The target was the anti-sigma factor antagonist from Umezawaea.

Target sequence: MEYPEFAVDERRQAGCAVVVVRGDVDSDTAPDVWVVARQALESKPVSLVVDCTGVTFFGSTGISLLLELSGVCREQGLPFRLVADTKTVLRPLEVMDLLREFVIVRDVAEAC

Starting nanobody sequence: EVQLVESGGGLVQAGGSLRLSCVASGITIKNHLMAWYRQPPGNERDWVATIVRDKTYYADSVKGRFTVSRDNAKNTLYLQMNSLEPEDTATYYCWDLNANIWGQGTLVTVSS

In silico complex, binder last:
Amino acid sequence: MEYPEFAVDERRQAGCAVVVVRGDVDSDTAPDVWVVARQALESKPVSLVVDCTGVTFFGSTGISLLLELSGVCREQGLPFRLVADTKTVLRPLEVMDLLREFVIVRDVAEAC
Amino acid sequence: EVQLVESGGGLVQAGGSLRLSCVASGITIKNHLMAWYRQPPGNERDWVATIVRDKTYYADSVKGRFTVSRDNAKNTLYLQMNSLEPEDTATYYCWDLNANIWGQGTLVTVSS
């Protein structure tokens, strides 16, 4: 693997802010996801959705990122949804006994 | 050993100012996502402000009154708090996302 591609983008769907993440989520890239998500919240969406179906690595920094975004949403009275369907994201959450802490769905249509 | 140590808290009259410091050791905080949180007596910990690279973000309740900044040469995060109100009374905590660590907190008491 020569050049893994990390990307994070926001889209809007039915009033939801959907933050789409692709590539490795680690200490170098998690801040980029956080910034995009926080900017998305400034428009006061009906919910925040983080789509991790394209994530290729997800460790403790990624877990901290999701916990912080969930906490921010909770303080604002805003639903937070995680879209994840691979063991790449689901297994680290399972090992840390955090699956119940998130509303997890398998595609964006179910999150909005 | 990686540590964040907050200082600068104390008792201040409403309308006053304080500057909190968070000195990092064992890590270099340049370009890290770092935040201030606060925990009012008997309440949950609330987000206050975040700095990441050259961008800063603030909770609505402190916008215009508080300024987060970073001095890379001193490896220190600051929170300048102006126009303090009794509702700002809390223990203030420093957090580093990249290192996933918290400081132990510094108490700020604002008297009316």

All structures and binding outcomes described here were predicted computationally, and none was measured in an experiment.

The first candidate changed W to K at position 95, in the binder's CDR3, and predicted binding was far weaker than for its parent, the starting design. W95 had rested against target E68, whereas the lysine variant could not be placed on the target with confidence. Although lysine can pair with glutamate, a flexible charged chain apparently could not substitute for the ring's packing.

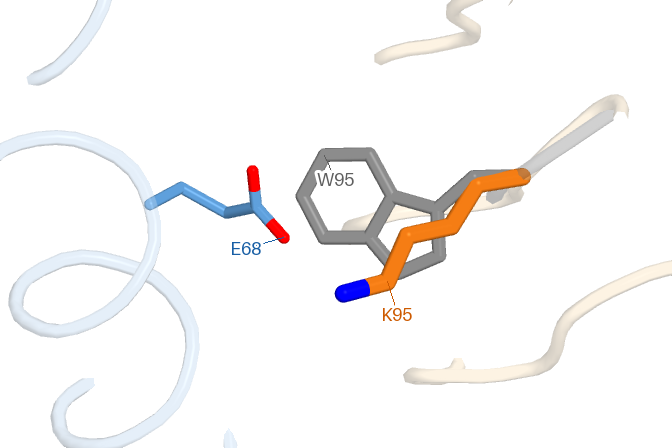
W to K at position 95, overlaid on the parent's pose, with the old side chain gray, the new one orange and target E68 blue. Each close-up shows one of several predicted models, with close polar atoms joined by dashes; the text counts only contacts that most of the models share.

Replacing Y with R at position 57, in CDR2, sent computed binding sharply down. The parent's tyrosine lay against target W34, and no reliable complex emerged with arginine. The loss of contact between two aromatic rings was a plausible cause.

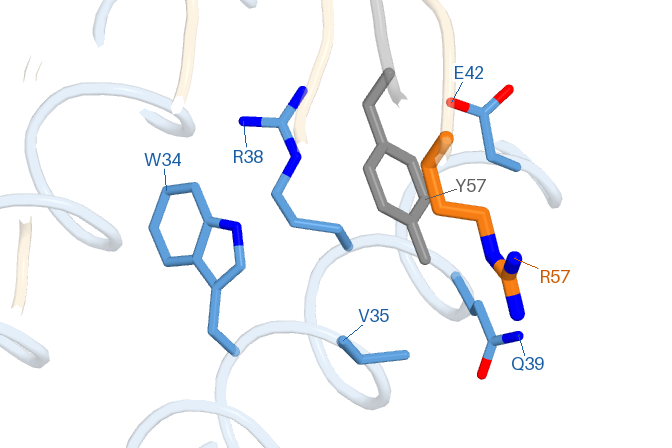
Y to R at position 57, with target W34, V35, R38, Q39 and E42.

A candidate with R to V at position 53, also in CDR2, came out far behind in the prediction. R53 had formed a salt bridge with target D32, which a short, uncharged valine cannot make. The variant's binding mode was uncertain, suggesting that this charge pair helped to anchor the loop.

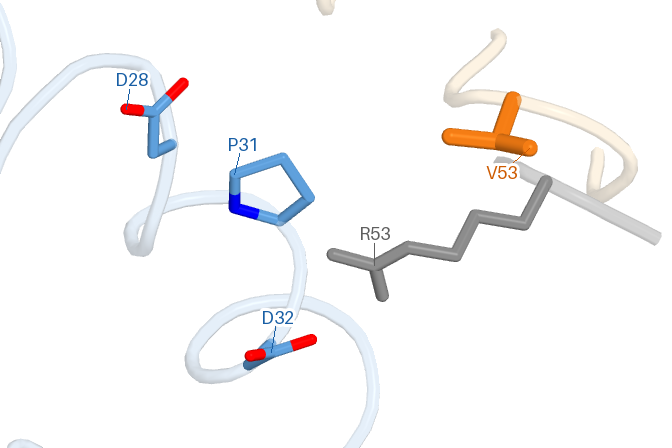
R to V at position 53, with target D28, P31 and D32.

The neighbouring replacement, V to A at position 52, was expected to reduce affinity greatly. V52 had made a hydrophobic contact with target V35, and the alanine variant had no well-defined placement. A single methyl group was probably too small to maintain that contact.

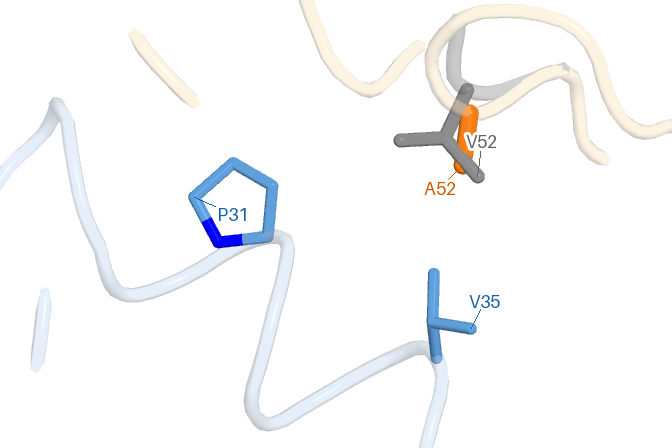
V to A at position 52, overlaid on the parent's pose, with target P31 and V35.

With Y to L at position 57, predicted binding was weaker. Leucine preserved the hydrophobic character of the side chain facing target W34, yet the complex could not be modelled reliably. Hydrophobicity alone therefore seemed insufficient where a flat ring had been.

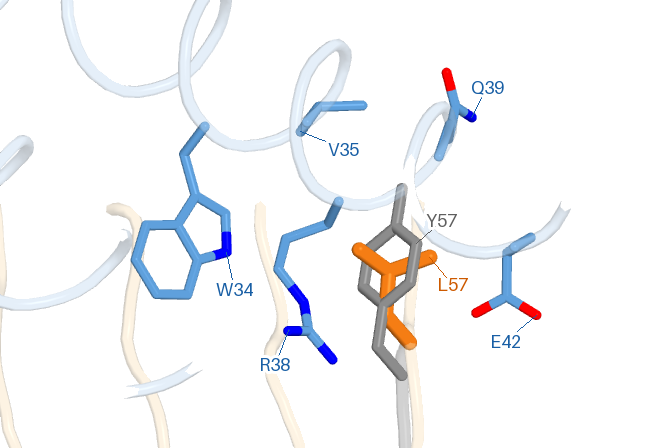
Y to L at position 57, with target W34, V35 and R38 among the residues drawn.

Changing T to M at position 50, in CDR2, lowered computed binding. T50 was another residue touching target W34, and no dependable arrangement was found with methionine. The longer chain may have crowded a space that suited the compact threonine.

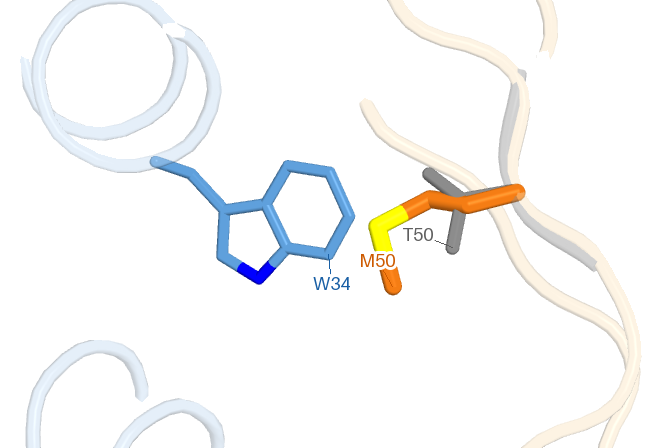
T to M at position 50, overlaid on the parent's pose, with target W34.

The candidate carrying Y to V at position 57 fell behind the parent in the prediction. Its position on the target was unresolved, but the short, branched valine presumably could not cover target W34 as tyrosine had.

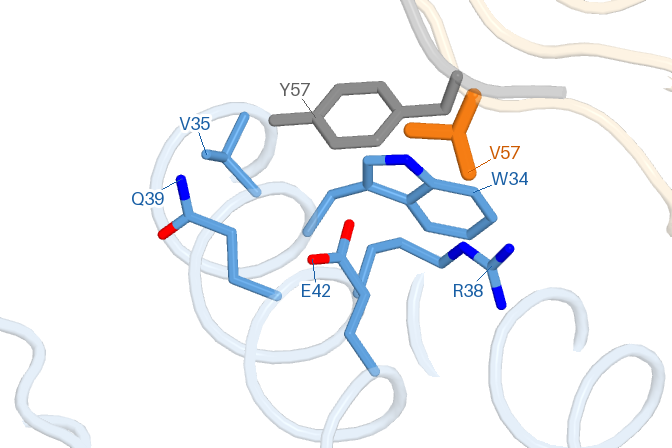
Y to V at position 57, shown with target W34, V35, R38, Q39 and E42.

Replacement of Y with Q at position 57 was expected to reduce affinity, and the starting design remained the parent. Glutamine offered length and hydrogen-bonding groups but yielded no trustworthy complex. Charged, aliphatic and neutral polar substitutes had all fared worse than tyrosine, pointing to its ring against target W34 as the useful feature.

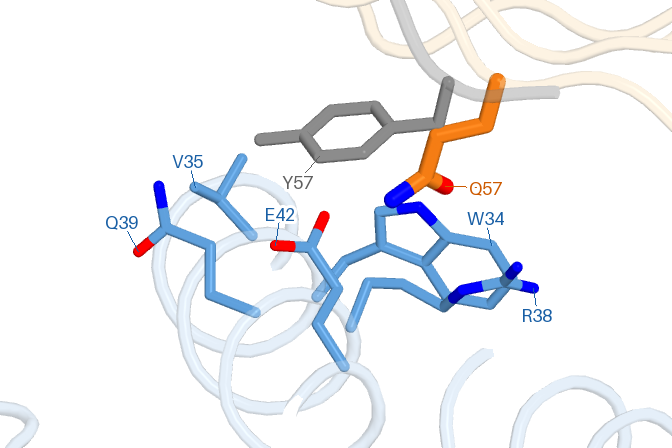
Y to Q at position 57, shown with target W34, V35, R38, Q39 and E42.

Changing N to Q at position 98, in CDR3, made predicted binding stronger. Both amides formed a hydrogen bond to the backbone of target S27, in a loop, but glutamine also packed against that residue. Its extra methylene appeared to add contact without sacrificing the polar interaction. This candidate became the parent.

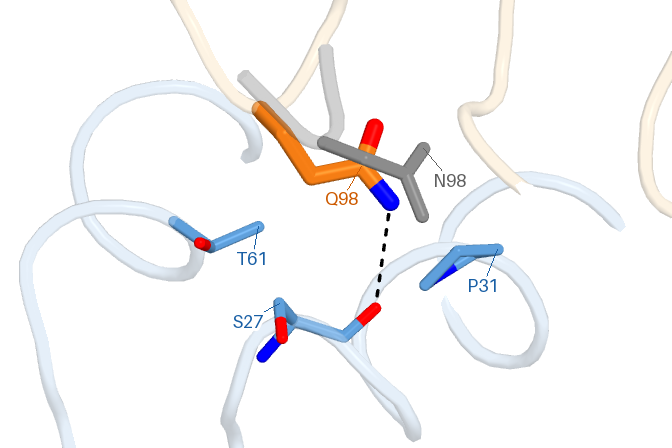
N to Q at position 98, with target S27, P31 and T61.

On that background, L to K at position 97, in CDR3, caused a large drop in computed binding. L97 had nestled among target A30, P31, S64 and L65, while the lysine variant lacked a reliable placement. Burying a charge in this largely nonpolar patch was probably costly, and leucine was retained.

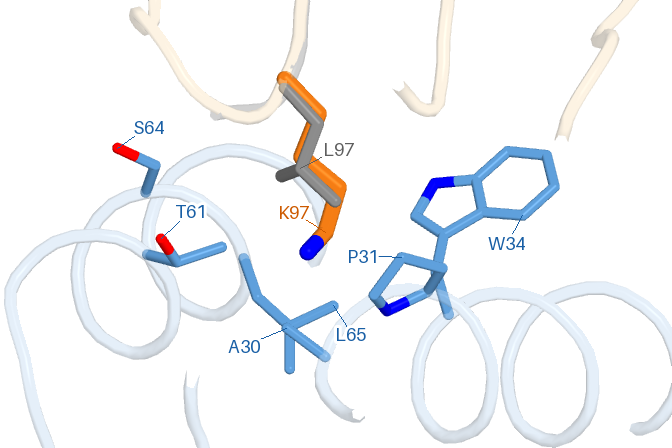
L to K at position 97, overlaid on the parent's pose, with target A30, P31, W34, T61, S64 and L65.

The candidate with W to H at position 95 came out far ahead in the prediction. Histidine kept the packing against target E68 and added a hydrogen bond to it, suggesting that a smaller, polar ring suited this acidic helix residue. Other contacts shifted as well. Binder W47 and A59 gained contact with target E75, and binder V52 with target W34, while binder L33, W47 and Y57 lost contact with target P31, R38 and V35, respectively. Some of the benefit may have come from this resettling. The new parent carried both H95 and Q98.

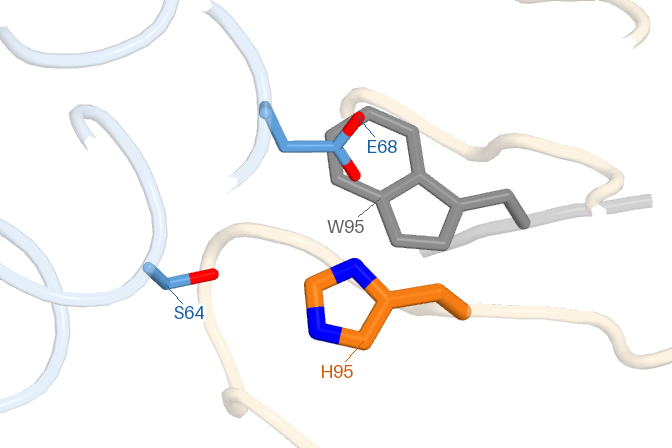
W to H at position 95, with target S64 and E68.

Reverting Q to N at position 98 left predicted binding much weaker. Asparagine still bonded to the backbone of target S27, but the packing on S27 disappeared, as did a backbone hydrogen bond with target T61. Target S64 also lost its backbone hydrogen bond with binder L97 and its packing with binder N100, although binder L33 regained target P31. The longer glutamine thus seemed to help seat the surrounding stretch of CDR3, and it was kept.

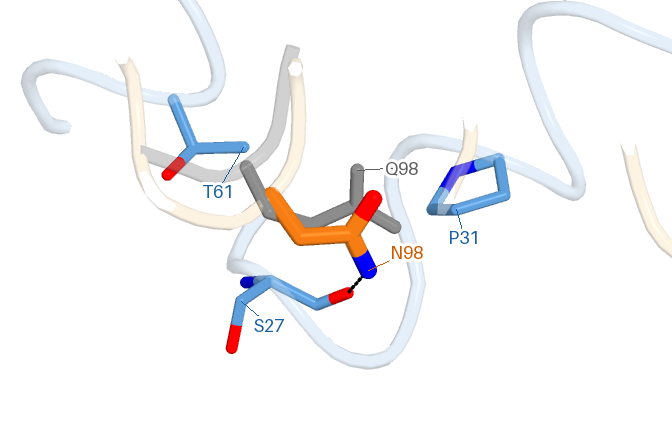
Q to N at position 98, with target S27, P31 and T61.

Computed binding went down steeply with V to T at position 52. Valine had touched both W34 and V35 of the target, whereas threonine touched only W34. The salt bridge from binder R53 to target D32 and the backbone hydrogen bond between binder L97 and target S64 were also lost. New contacts from binder L33 to target P31 and binder N100 to target S60 did not compensate, nor did separating the like charges of binder K63 and target R38. Because threonine resembles valine in shape, its hydroxyl was the likely liability at this hydrophobic site.

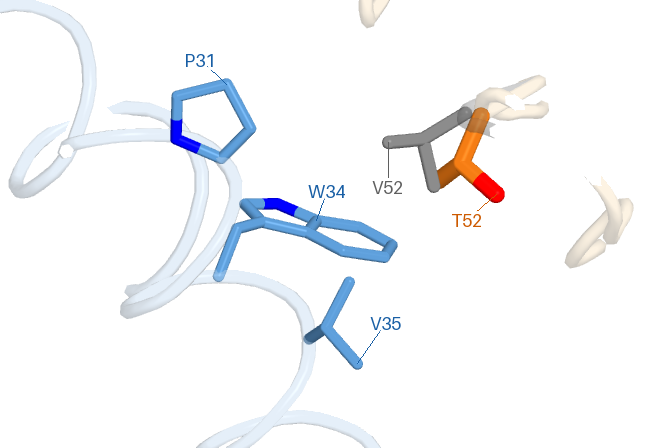
V to T at position 52, with target P31, W34 and V35.

A replacement of N with F at position 100, in CDR3, was expected to reduce affinity substantially. N100 had sat against target S64, and the phenylalanine variant gave no convincing complex. A bulky nonpolar ring was probably a poor match for that small polar neighbour.

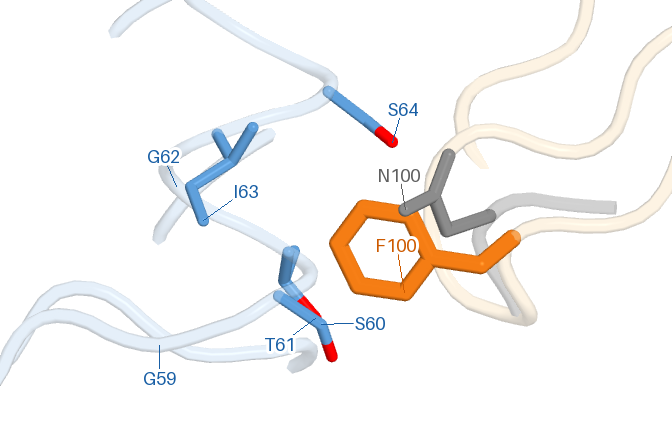
N to F at position 100, with target residues G59 through S64.

Exchanging L for R at position 97 put the candidate far behind the parent in the prediction. Leucine had contacted target A30, P31, S64 and L65 and shared a backbone hydrogen bond with S64. With arginine, the binder adopted a different pose, in which R97 lay against target F6 and D32 and formed a salt bridge with D32. As with lysine, the original patch appeared not to accept a long, charged chain, and the new charge pair did not make up for leaving it.

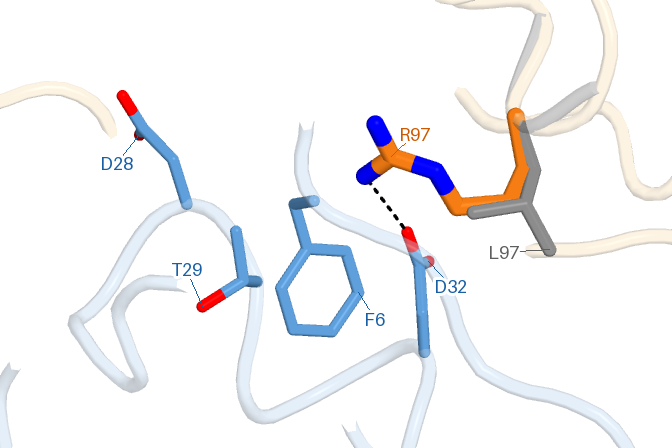
L to R at position 97, with the parent overlaid on the candidate's pose beside target F6, D28, T29 and D32.

With K to L at position 55, in CDR2, computed binding went up. Lysine had only grazed target Q39, and leucine made similarly marginal contact with target V35. A nonpolar side chain may have been a better neighbour for that valine, but such light contacts did not clearly explain the gain. L55 joined H95 and Q98 in the parent.

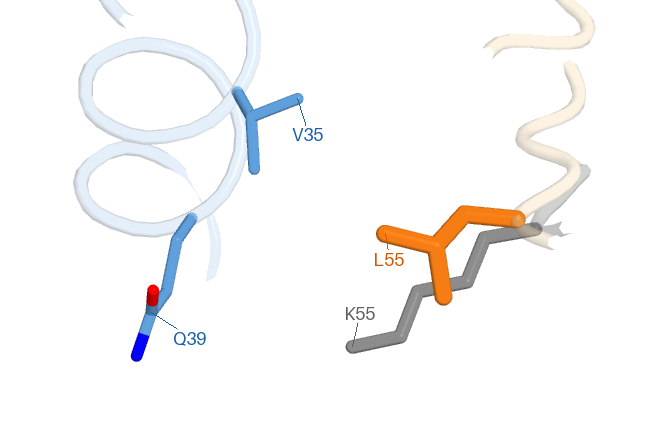
K to L at position 55, with target V35 and Q39.

Changing H to S at position 95 made predicted binding far weaker. Histidine had both packed against target E68 and hydrogen-bonded to it, while the serine variant could not be positioned reliably. Serine can donate a hydrogen bond but was probably too short to fill the site. Together with the lysine result, this suggested that the position needed a ring, preferably one able to bond to the glutamate.

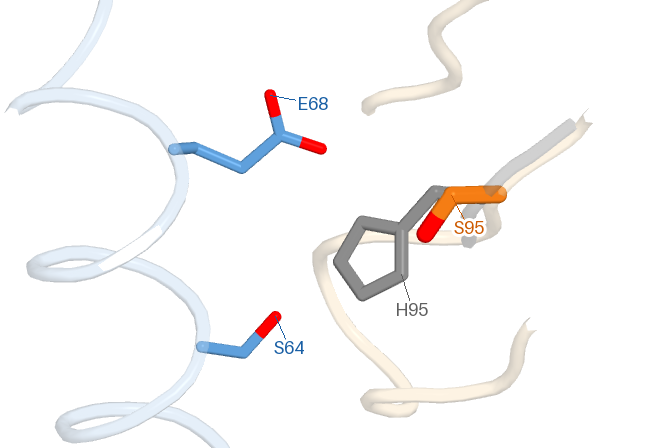
H to S at position 95, overlaid on the parent's pose, with target S64 and E68.

The replacement of A with K at position 35, in the binder's CDR1, was expected to reduce affinity severely. Alanine had made only glancing contact with target E68, and no credible complex was obtained with lysine. Despite the nearby negative charge, there was perhaps too little room for a long side chain, and the parent was kept.

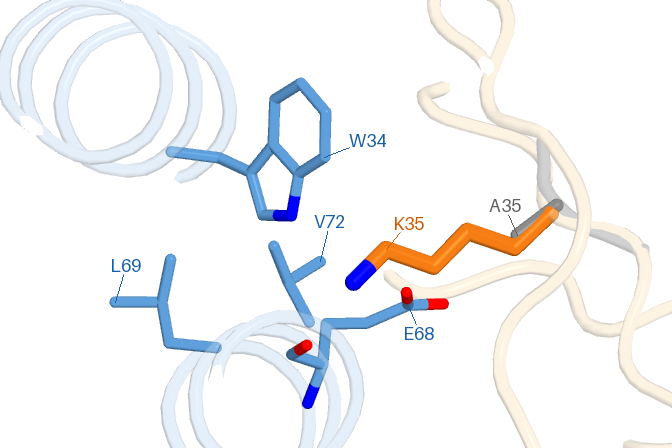
A to K at position 35, overlaid on the parent's pose, with target W34, E68, L69 and V72.

The best design overall combined K to L at position 55, W to H at position 95 and N to Q at position 98. Its predicted binding was far stronger than that of the starting design, and its interface was modelled with confidence.

Final nanobody sequence: EVQLVESGGGLVQAGGSLRLSCVASGITIKNHLMAWYRQPPGNERDWVATIVRDLTYYADSVKGRFTVSRDNAKNTLYLQMNSLEPEDTATYYCHDLQANIWGQGTLVTVSS

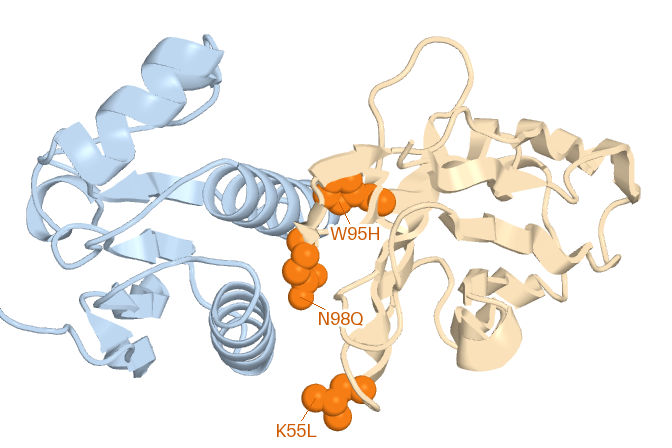
The whole final complex, with the target pale blue, the binder pale orange and the side chains that differ from the start as orange spheres.

Overall, the predictions favored a binder that surrounded target W34 and V35 with well-fitted, mostly nonpolar groups and offered hydrogen bonds to target E68. In the final design, binder L33, W47, T50 and Y57 gathered around target W34, and binder V52 met target V35. The preferred side chains in CDR2 were a compact threonine at position 50, valine at 52, arginine at 53 to pair with target D32, and an aromatic ring at 57. Leucine was preferred to lysine at the peripheral position 55. Target E68 was engaged by two polar rings, binder Y37 and H95, each of which supplied both packing and a hydrogen bond.

Along the rest of CDR3, the predictions favored leucine at position 97 against target L65, glutamine at 98 to reach target S27 and P31, and the small polar asparagine at 100 beside target S64. Binder framework residues E44 and D46 formed salt bridges with target R74, although no replacement tested their contribution. The changes to avoid were removing the ring at 57 or 95, removing the charge at 53, making 52 smaller or polar, shortening 98, and adding bulk at 35, 50 or 100. New positive charges at 35, 57, 95 and 97 all weakened predicted binding greatly, even where an acidic target residue lay close by.